The target, a plasmid stabilization system protein from Methanococcaceae: MKKIRVILSPDAFDVYNYLKNNLNYKQNNSLFNAINDKVKILKSNVHYGDAISKRLIPKEYINNYGISNLFRVELPQFWRMLYTITNYGINIIVVILDILDHKKYNKKFGYKTK

The starting antibody Fv: VH: QVQLQQSGPRLVRPSQTLSLTCAISGDSSSAGDDFWSWIRQSPSRGLEWLGRTSMSDRKGNEYAVSVKSRITVNPDTSRNQFTLQLNSVTPEDTALYYCARTEIELFPIYLDYWGQGTLVTVSS VL: QSALTQPASVSGSPGQSITISCTGTSSDPLKRNIVTWYQQHPDKAPKVLLYYDNYRASGVSSRFSGSKSGNTASLTISGLQAEDQADYHCSSFKILGREVFGGGTKLTVL

Modelled complex:
Amino acid sequence: MKKIRVILSPDAFDVYNYLKNNLNYKQNNSLFNAINDKVKILKSNVHYGDAISKRLIPKEYINNYGISNLFRVELPQFWRMLYTITNYGINIIVVILDILDHKKYNKKFGYKTK
Amino acid sequence: QVQLQQSGPRLVRPSQTLSLTCAISGDSSSAGDDFWSWIRQSPSRGLEWLGRTSMSDRKGNEYAVSVKSRITVNPDTSRNQFTLQLNSVTPEDTALYYCARTEIELFPIYLDYWGQGTLVTVSS
Amino acid sequence: QSALTQPASVSGSPGQSITISCTGTSSDPLKRNIVTWYQQHPDKAPKVLLYYDNYRASGVSSRFSGSKSGNTASLTISGLQAEDQADYHCSSFKILGREVFGGGTKLTVL
Repeated sequence: MKKIRVILSPDAFDVYNYLKNNLNYKQNNSLFNAINDKVKILKSNVHYGDAISKRLIPKEYINNYGISNLFRVELPQFWRMLYTITNYGINIIVVILDILDHKKYNKKFGYKTK
Repeated sequence: QVQLQQSGPRLVRPSQTLSLTCAISGDSSSAGDDFWSWIRQSPSRGLEWLGRTSMSDRKGNEYAVSVKSRITVNPDTSRNQFTLQLNSVTPEDTALYYCARTEIELFPIYLDYWGQGTLVTVSS
Repeated sequence: QSALTQPASVSGSPGQSITISCTGTSSDPLKRNIVTWYQQHPDKAPKVLLYYDNYRASGVSSRFSGSKSGNTASLTISGLQAEDQADYHCSSFKILGREVFGGGTKLTVL
């Protein structure tokens, strides 16, 4: 069985680390626990998230990371975790590219709400 | 705590193969969970990352473009060590060689433990 | 090839602040790569100072700070001390690719 490893992008790490250091707020504690739970699931099933159609992948991700796939995981409070999967030898690497609230998610995908 | 102990010859003749060994000891995490790299350093080029392997299989190796045609990094899980082989060396391969670990688990991604360094001279 | 550009040397007096830059190329910009800073004293292996652009490794003084904007990462050392005299290396890990180092910067404390 291939080894599954999870890496956070710098943007995702900023959110993760902020939540980790601010657990005294219930919202942050709920999100932090949910992220950790979903990461645990991804370590046994990398296809857990919803696959985003290749043509709908925001060009920013293609330009910045050179990815060919993107998946979405729903989190509490309408947050989303976006990740990509790549092979690295016998390892499968899950790269969590962003952890976004609903507003930032809509902006990233070009959904206008104004 | 992880400790990396390097061994290998310090003088290699041109056109021969440079071979170094890095022995891993201490409280390392599960075998195959980390990446293990070779880096070299010279006054003219500074630090140069050469390549990496995981301890489970060399099929996942990644090598620097500059040495890709000549380099092999081999894991040896039975002896808890990994080796560098650099073929067809020239005097430009003269450098201080290091082995190092990258822990890869959510965070952080950097070379956190380094071997003591081995100065390898390539000359006739 | 995707070399990171650092100044060859910088200097400062005790108590001053200095900044060391690290610039990627247009084809491999630093914005989405993980930048790491290493300190190397003479005859010693490098030691990590900062990772994920600006997070301090365990035991590293708060005098060391990092930033990244666009294609440039910076290491700032405040309150310079004699023991800060060392070589400083930036590296970039492209999450889906190879690692690269900058050419290194020699810091002299006058």

The site combines a strand running through target R5, V6, I7 and L8 with a helix carrying P10, F13, D14 and N17. Target K3, Y65, Y88 and V95 extend this surface. Antibody residues are labelled heavy or light, and each chain is numbered sequentially. Every structure and binding effect here is computed, not measured. Each variant builds on the best design so far, called the parent.

## Variant 1

Heavy G60V with light Y55R/I95Y is predicted to bind much more weakly. Heavy V60 reaches target K3 and light Y95 adds target Y65, while light R55 forms a salt bridge with target D14 but leaves N17. Elsewhere, contacts with target R5, P10 and I90 disappear, which may outweigh those gains.

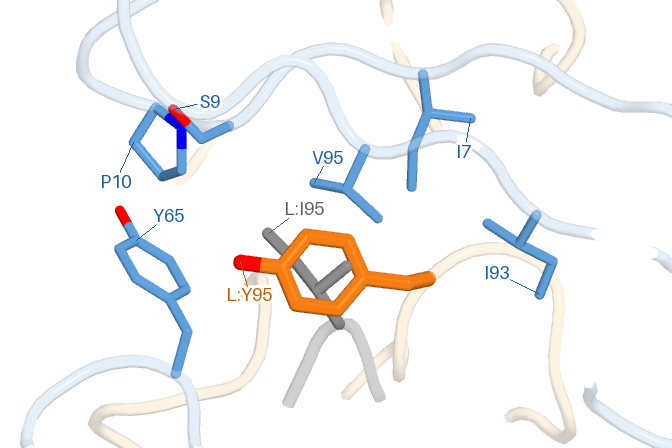
Light I95Y (old side chain gray, new orange) with target I7, Y65 and V95 (blue). Here and below, any dashes link polar atoms that lie close in one sampled model; the text follows the consensus of the predictions, so the two can differ.

## Variant 2

Heavy I109F with light D53V/L96Y underperforms in silico. Heavy 109 and light 53 lose their glancing contacts with target I7 and P10, respectively. Light Y96 keeps target T86 and adds V95, so the contacts offer no clear explanation.

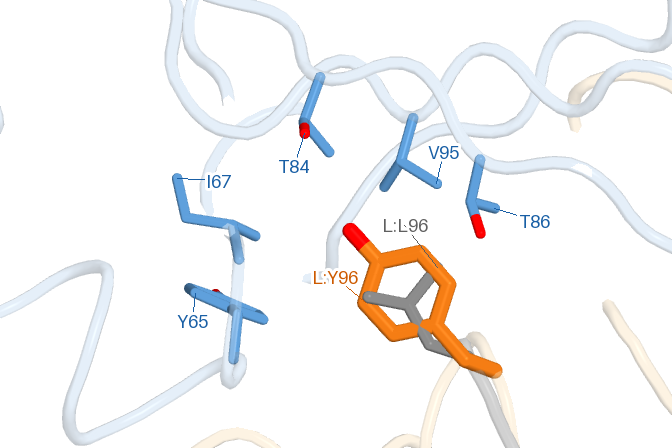
Light L96Y with target T84, T86 and V95.

## Variant 3

Heavy D33E with light R32L/Y55Q leaves predicted binding about the same. Heavy E33 preserves the salt bridge to target K3. Light L32 gives up bridges to target D11 and E60, and light Q55 retains only target F13, suggesting that the lost polar contacts are dispensable in this parent.

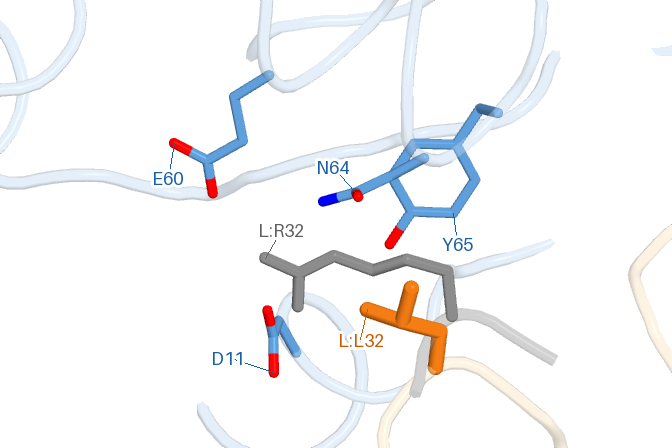
Light R32L with target D11, E60, N64 and Y65.

## Variant 4

Heavy D34Y/I104F performs much like the parent in silico. Heavy 34 still only grazes target R5. The larger heavy F104 keeps target R5 and I7 and reaches I93, with no evident benefit.

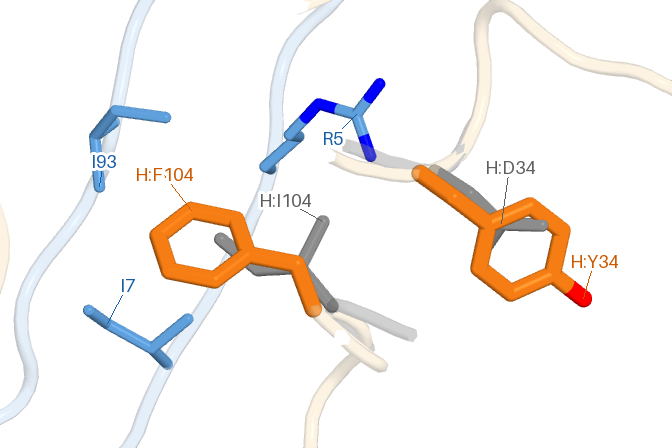
Heavy D34Y/I104F with target R5, I7 and I93.

## Variant 5

Heavy D33L/D34E with light Y55E is about as likely to bind as the parent, by the model. Heavy 33 loses its salt bridge to target K3, but heavy E34 forms one with target R5, perhaps compensating. Light E55 stays against target F13 and moves its hydrogen bond from D14 to N17.

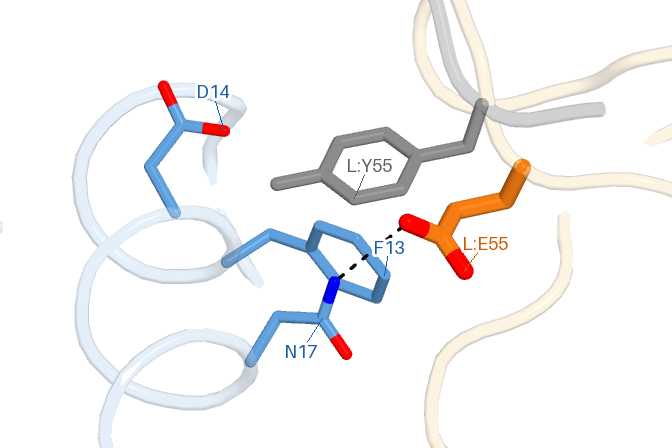
Light Y55E with target F13, D14 and N17.

## Variant 6

Heavy D33Q with light Y51W is predicted to bind more weakly. Neutral heavy Q33 keeps the backbone hydrogen bond to target R5 but loses the K3 salt bridge, this time with no replacement. Light W51 loses the tyrosine's packing against target F13. Either loss could matter.

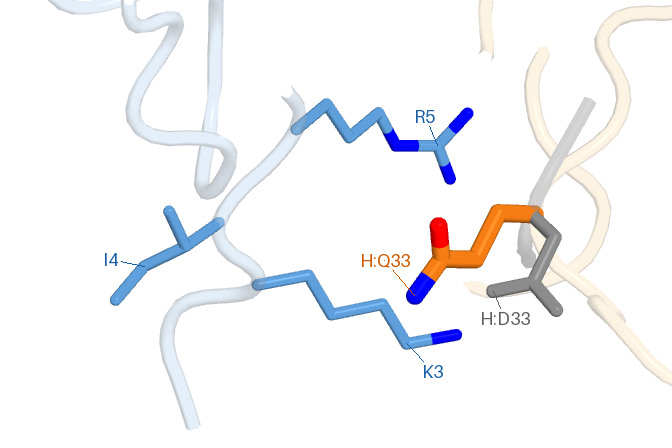
Heavy D33Q with target K3, I4 and R5.

## Variant 7

Heavy I104V with light R32K/Y52L is less likely to bind, by the model. The shorter heavy V104 loses target R5, and light K32 bridges to target D11 but not E60. Light L52 keeps target F13 but drops L8 and P10, and it has no hydroxyl to bond with the L8 backbone.

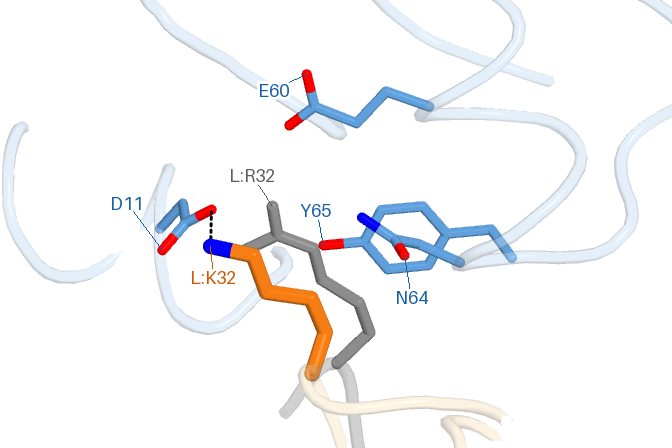
Light R32K with target D11, E60, N64 and Y65.

## Variant 8

Heavy D33E with light R32L makes little difference in silico. Heavy E33 now pairs its charge with target R5 instead of K3. Light L32 gives up arginine's salt bridges and rests against target S9 and Y65. Variant 3 differs only by light Y55Q, so that mutation appears to cost little in this background.

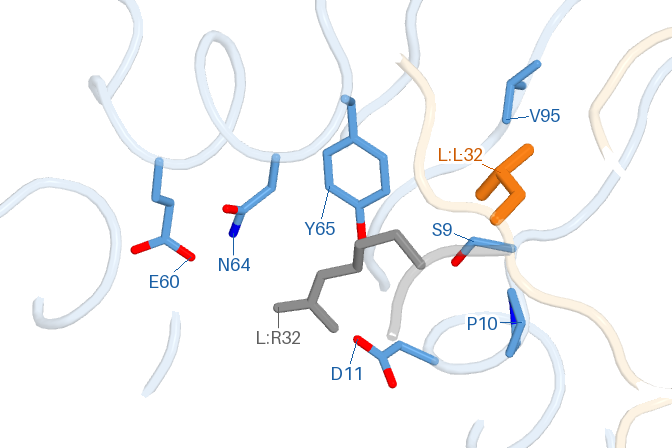
Light R32L with target S9, D11, E60 and Y65.

## Variant 9

Heavy F107L with light Y55F is far less likely to bind, by the model. No reliable pose emerges, so the new contacts are unknown. The mutations remove the heavy-chain ring that lies against target F13 and Y16 and the light-chain hydroxyl suited to bonding with target D14. Either could be responsible.

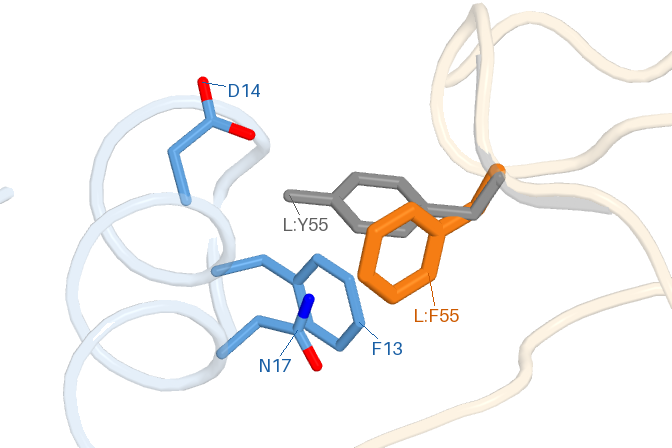
Light Y55F, overlaid on the parent's pose, with target F13, D14 and N17.

## Variant 10

Light R32I/Y52T underperforms in silico. Light I32 holds only target N64, and light T52 keeps target P10 and F13 but loses L8. Since earlier variants tolerate losing the light 32 salt bridges, the missing tyrosine and its backbone hydrogen bond are the likelier cause.

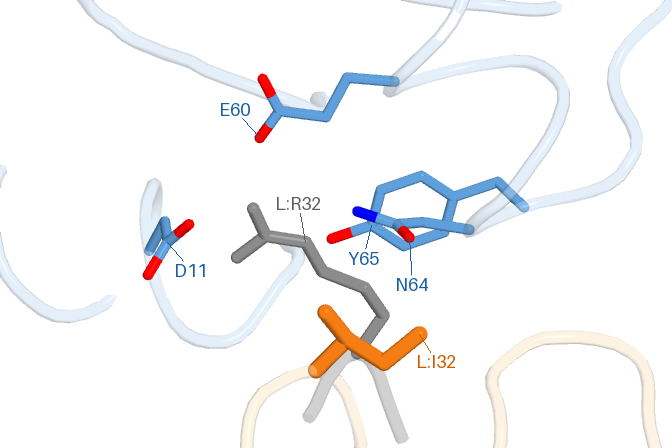
Light R32I with target D11, E60, N64 and Y65.

## Variant 11

Heavy D33T with light Y52W/Y55N is predicted to bind far more weakly. The model cannot place this antibody with confidence. Replacing two tyrosines around target F13, along with the acid that pairs with target K3, may remove too much support at once.

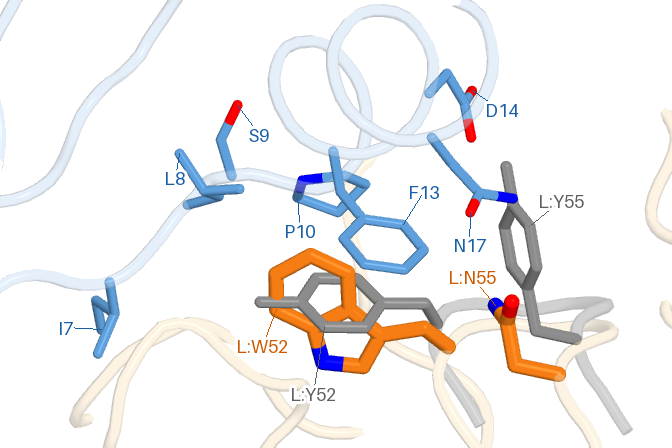
Light Y52W/Y55N with target L8, P10, F13, D14 and N17.

## Variant 12

Heavy G60Y with light N33F is predicted to bind more tightly and becomes the parent. Where glycine only skims target Y88, G89 and I90, heavy Y60 packs against target K3 and N91. Light 33 still just brushes target P10, so the tyrosine seems the likelier contributor, though neither is tested alone. Elsewhere, heavy L106 gains target Y16 and light F93 gains target I7, while heavy D33 loses its bond to target R5.

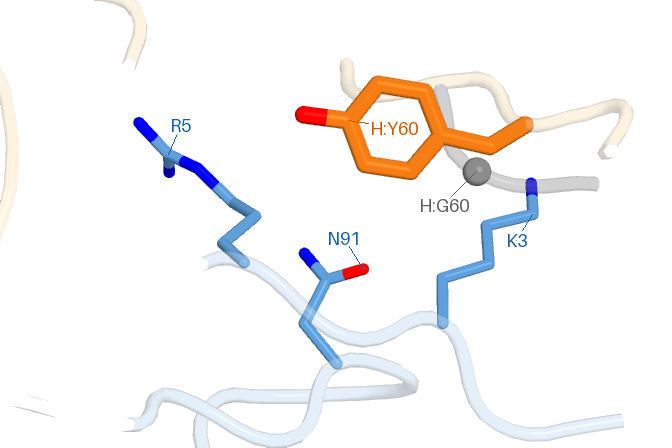
Heavy G60Y, with the earlier antibody overlaid on the new pose, beside target K3, R5 and N91.

## Variant 13

Heavy G32S/S54V with light Y55Q underperforms the new parent in silico. Heavy S32 gains a backbone hydrogen bond to target K3, which heavy V54 grazes. Light Q55 keeps target F13 but bonds to N17 instead of D14, possibly a poor trade here.

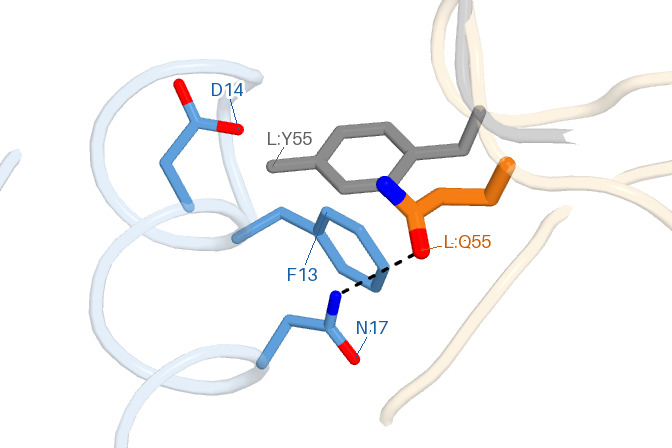
Light Y55Q with target F13, D14 and N17.

## Variant 14

Heavy S54V/R58S with light R32L outperforms in silico and is carried forward as the parent. Neither heavy position holds a steady target contact before or after. Light R32, already without its salt bridges, touches target Y65; leucine keeps that and adds V95, a plausible hydrophobic fit. The pose also shifts, and heavy Y60 bonds to the target M1 backbone. Earlier variants containing light R32L are neutral, so any benefit from it probably depends on context.

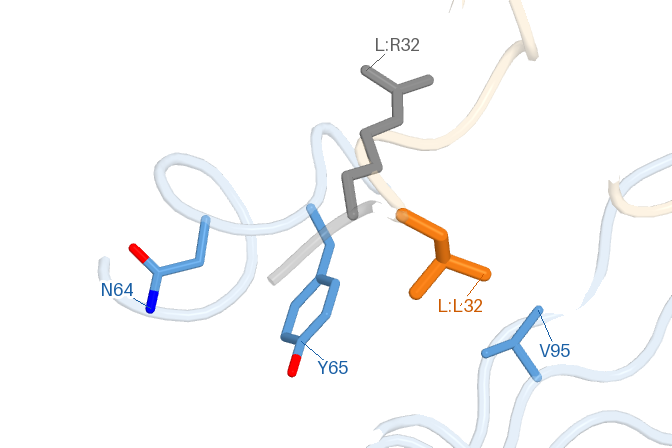
Light R32L with target N64, Y65 and V95.

## Variant 15

With heavy G32S and light Y55Q, predicted binding is much weaker. Heavy 32 still has no steady contact. Light Q55 again exchanges the target D14 hydrogen bond for one to N17, the pose moves, and light F93 leaves target I7. The tyrosine may help hold this parent in position.

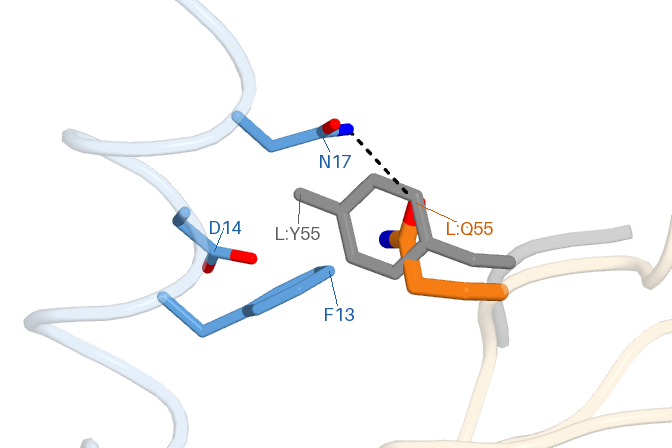
Light Y55Q with target F13, D14 and N17.

## Variant 16

Heavy G32S with light L96N roughly matches the parent in silico and is not kept. Heavy S32 makes no steady contact, and light N96 lies against target Y88 as leucine does. This points to light Y55Q as the likely problem in variant 15.

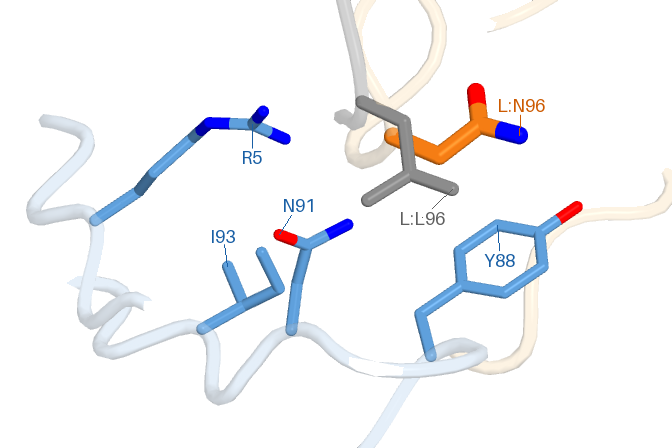
Light L96N with target R5, Y88, N91 and I93.

## Variant 17

Light L32Y/F93R makes binding less likely, by the model. Light Y32 touches target N64 instead of Y65 and V95, and charged light R93 loses target I7. The pose shifts, and heavy Y60 loses target M1 and K3. Disrupting two hydrophobic contacts plausibly unsettles the wider interface.

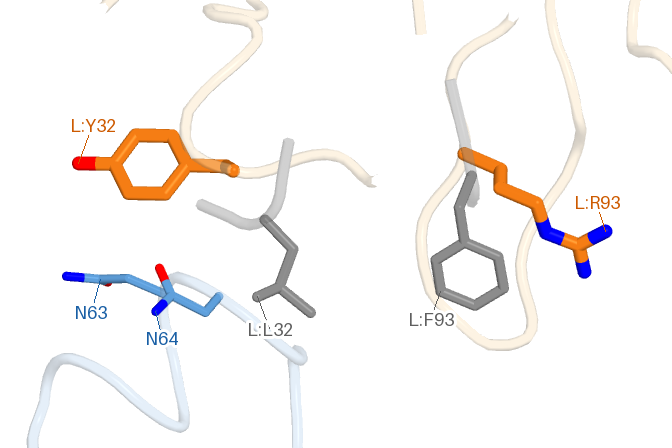
Light L32Y/F93R, with the parent overlaid on the new pose, beside target N63 and N64.

## What the target wants

The best design is variant 14, which carries heavy S54V/R58S/G60Y and light R32L/N33F. It is predicted to bind much more tightly than the start, with a confidently modelled interface.

Its sequence: VH: QVQLQQSGPRLVRPSQTLSLTCAISGDSSSAGDDFWSWIRQSPSRGLEWLGRTVMSDSKYNEYAVSVKSRITVNPDTSRNQFTLQLNSVTPEDTALYYCARTEIELFPIYLDYWGQGTLVTVSS VL: QSALTQPASVSGSPGQSITISCTGTSSDPLKLFIVTWYQQHPDKAPKVLLYYDNYRASGVSSRFSGSKSGNTASLTISGLQAEDQADYHCSSFKILGREVFGGGTKLTVL

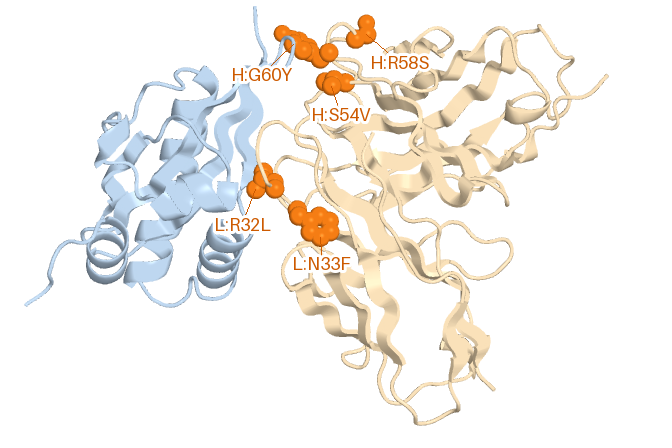
The final complex, with the target pale blue, the antibody pale orange and side chains changed from the start as orange spheres.

The predictions favor an aromatic cluster around target F13, made of heavy F107 and light Y51, Y52 and Y55. Light Y52 also hydrogen-bonds to the target L8 backbone, and light Y55 to target D14. Beyond that cluster, they favor tyrosine at heavy 60 against target M1 and K3, leucine at light 32 against target Y65 and V95, and hydrophobic light F93 and I95 over target I7. An acid near target K3 or R5 appears useful, while light 96 seems to accept a polar residue.

Mutations come in groups, so these assignments are inferences. On that basis, the predictions argue against replacing the cluster's aromatics, even though light 55 tolerates some changes in the starting design, and against putting a charge beside target I7. They give little reason to preserve salt bridges to target D11 and E60.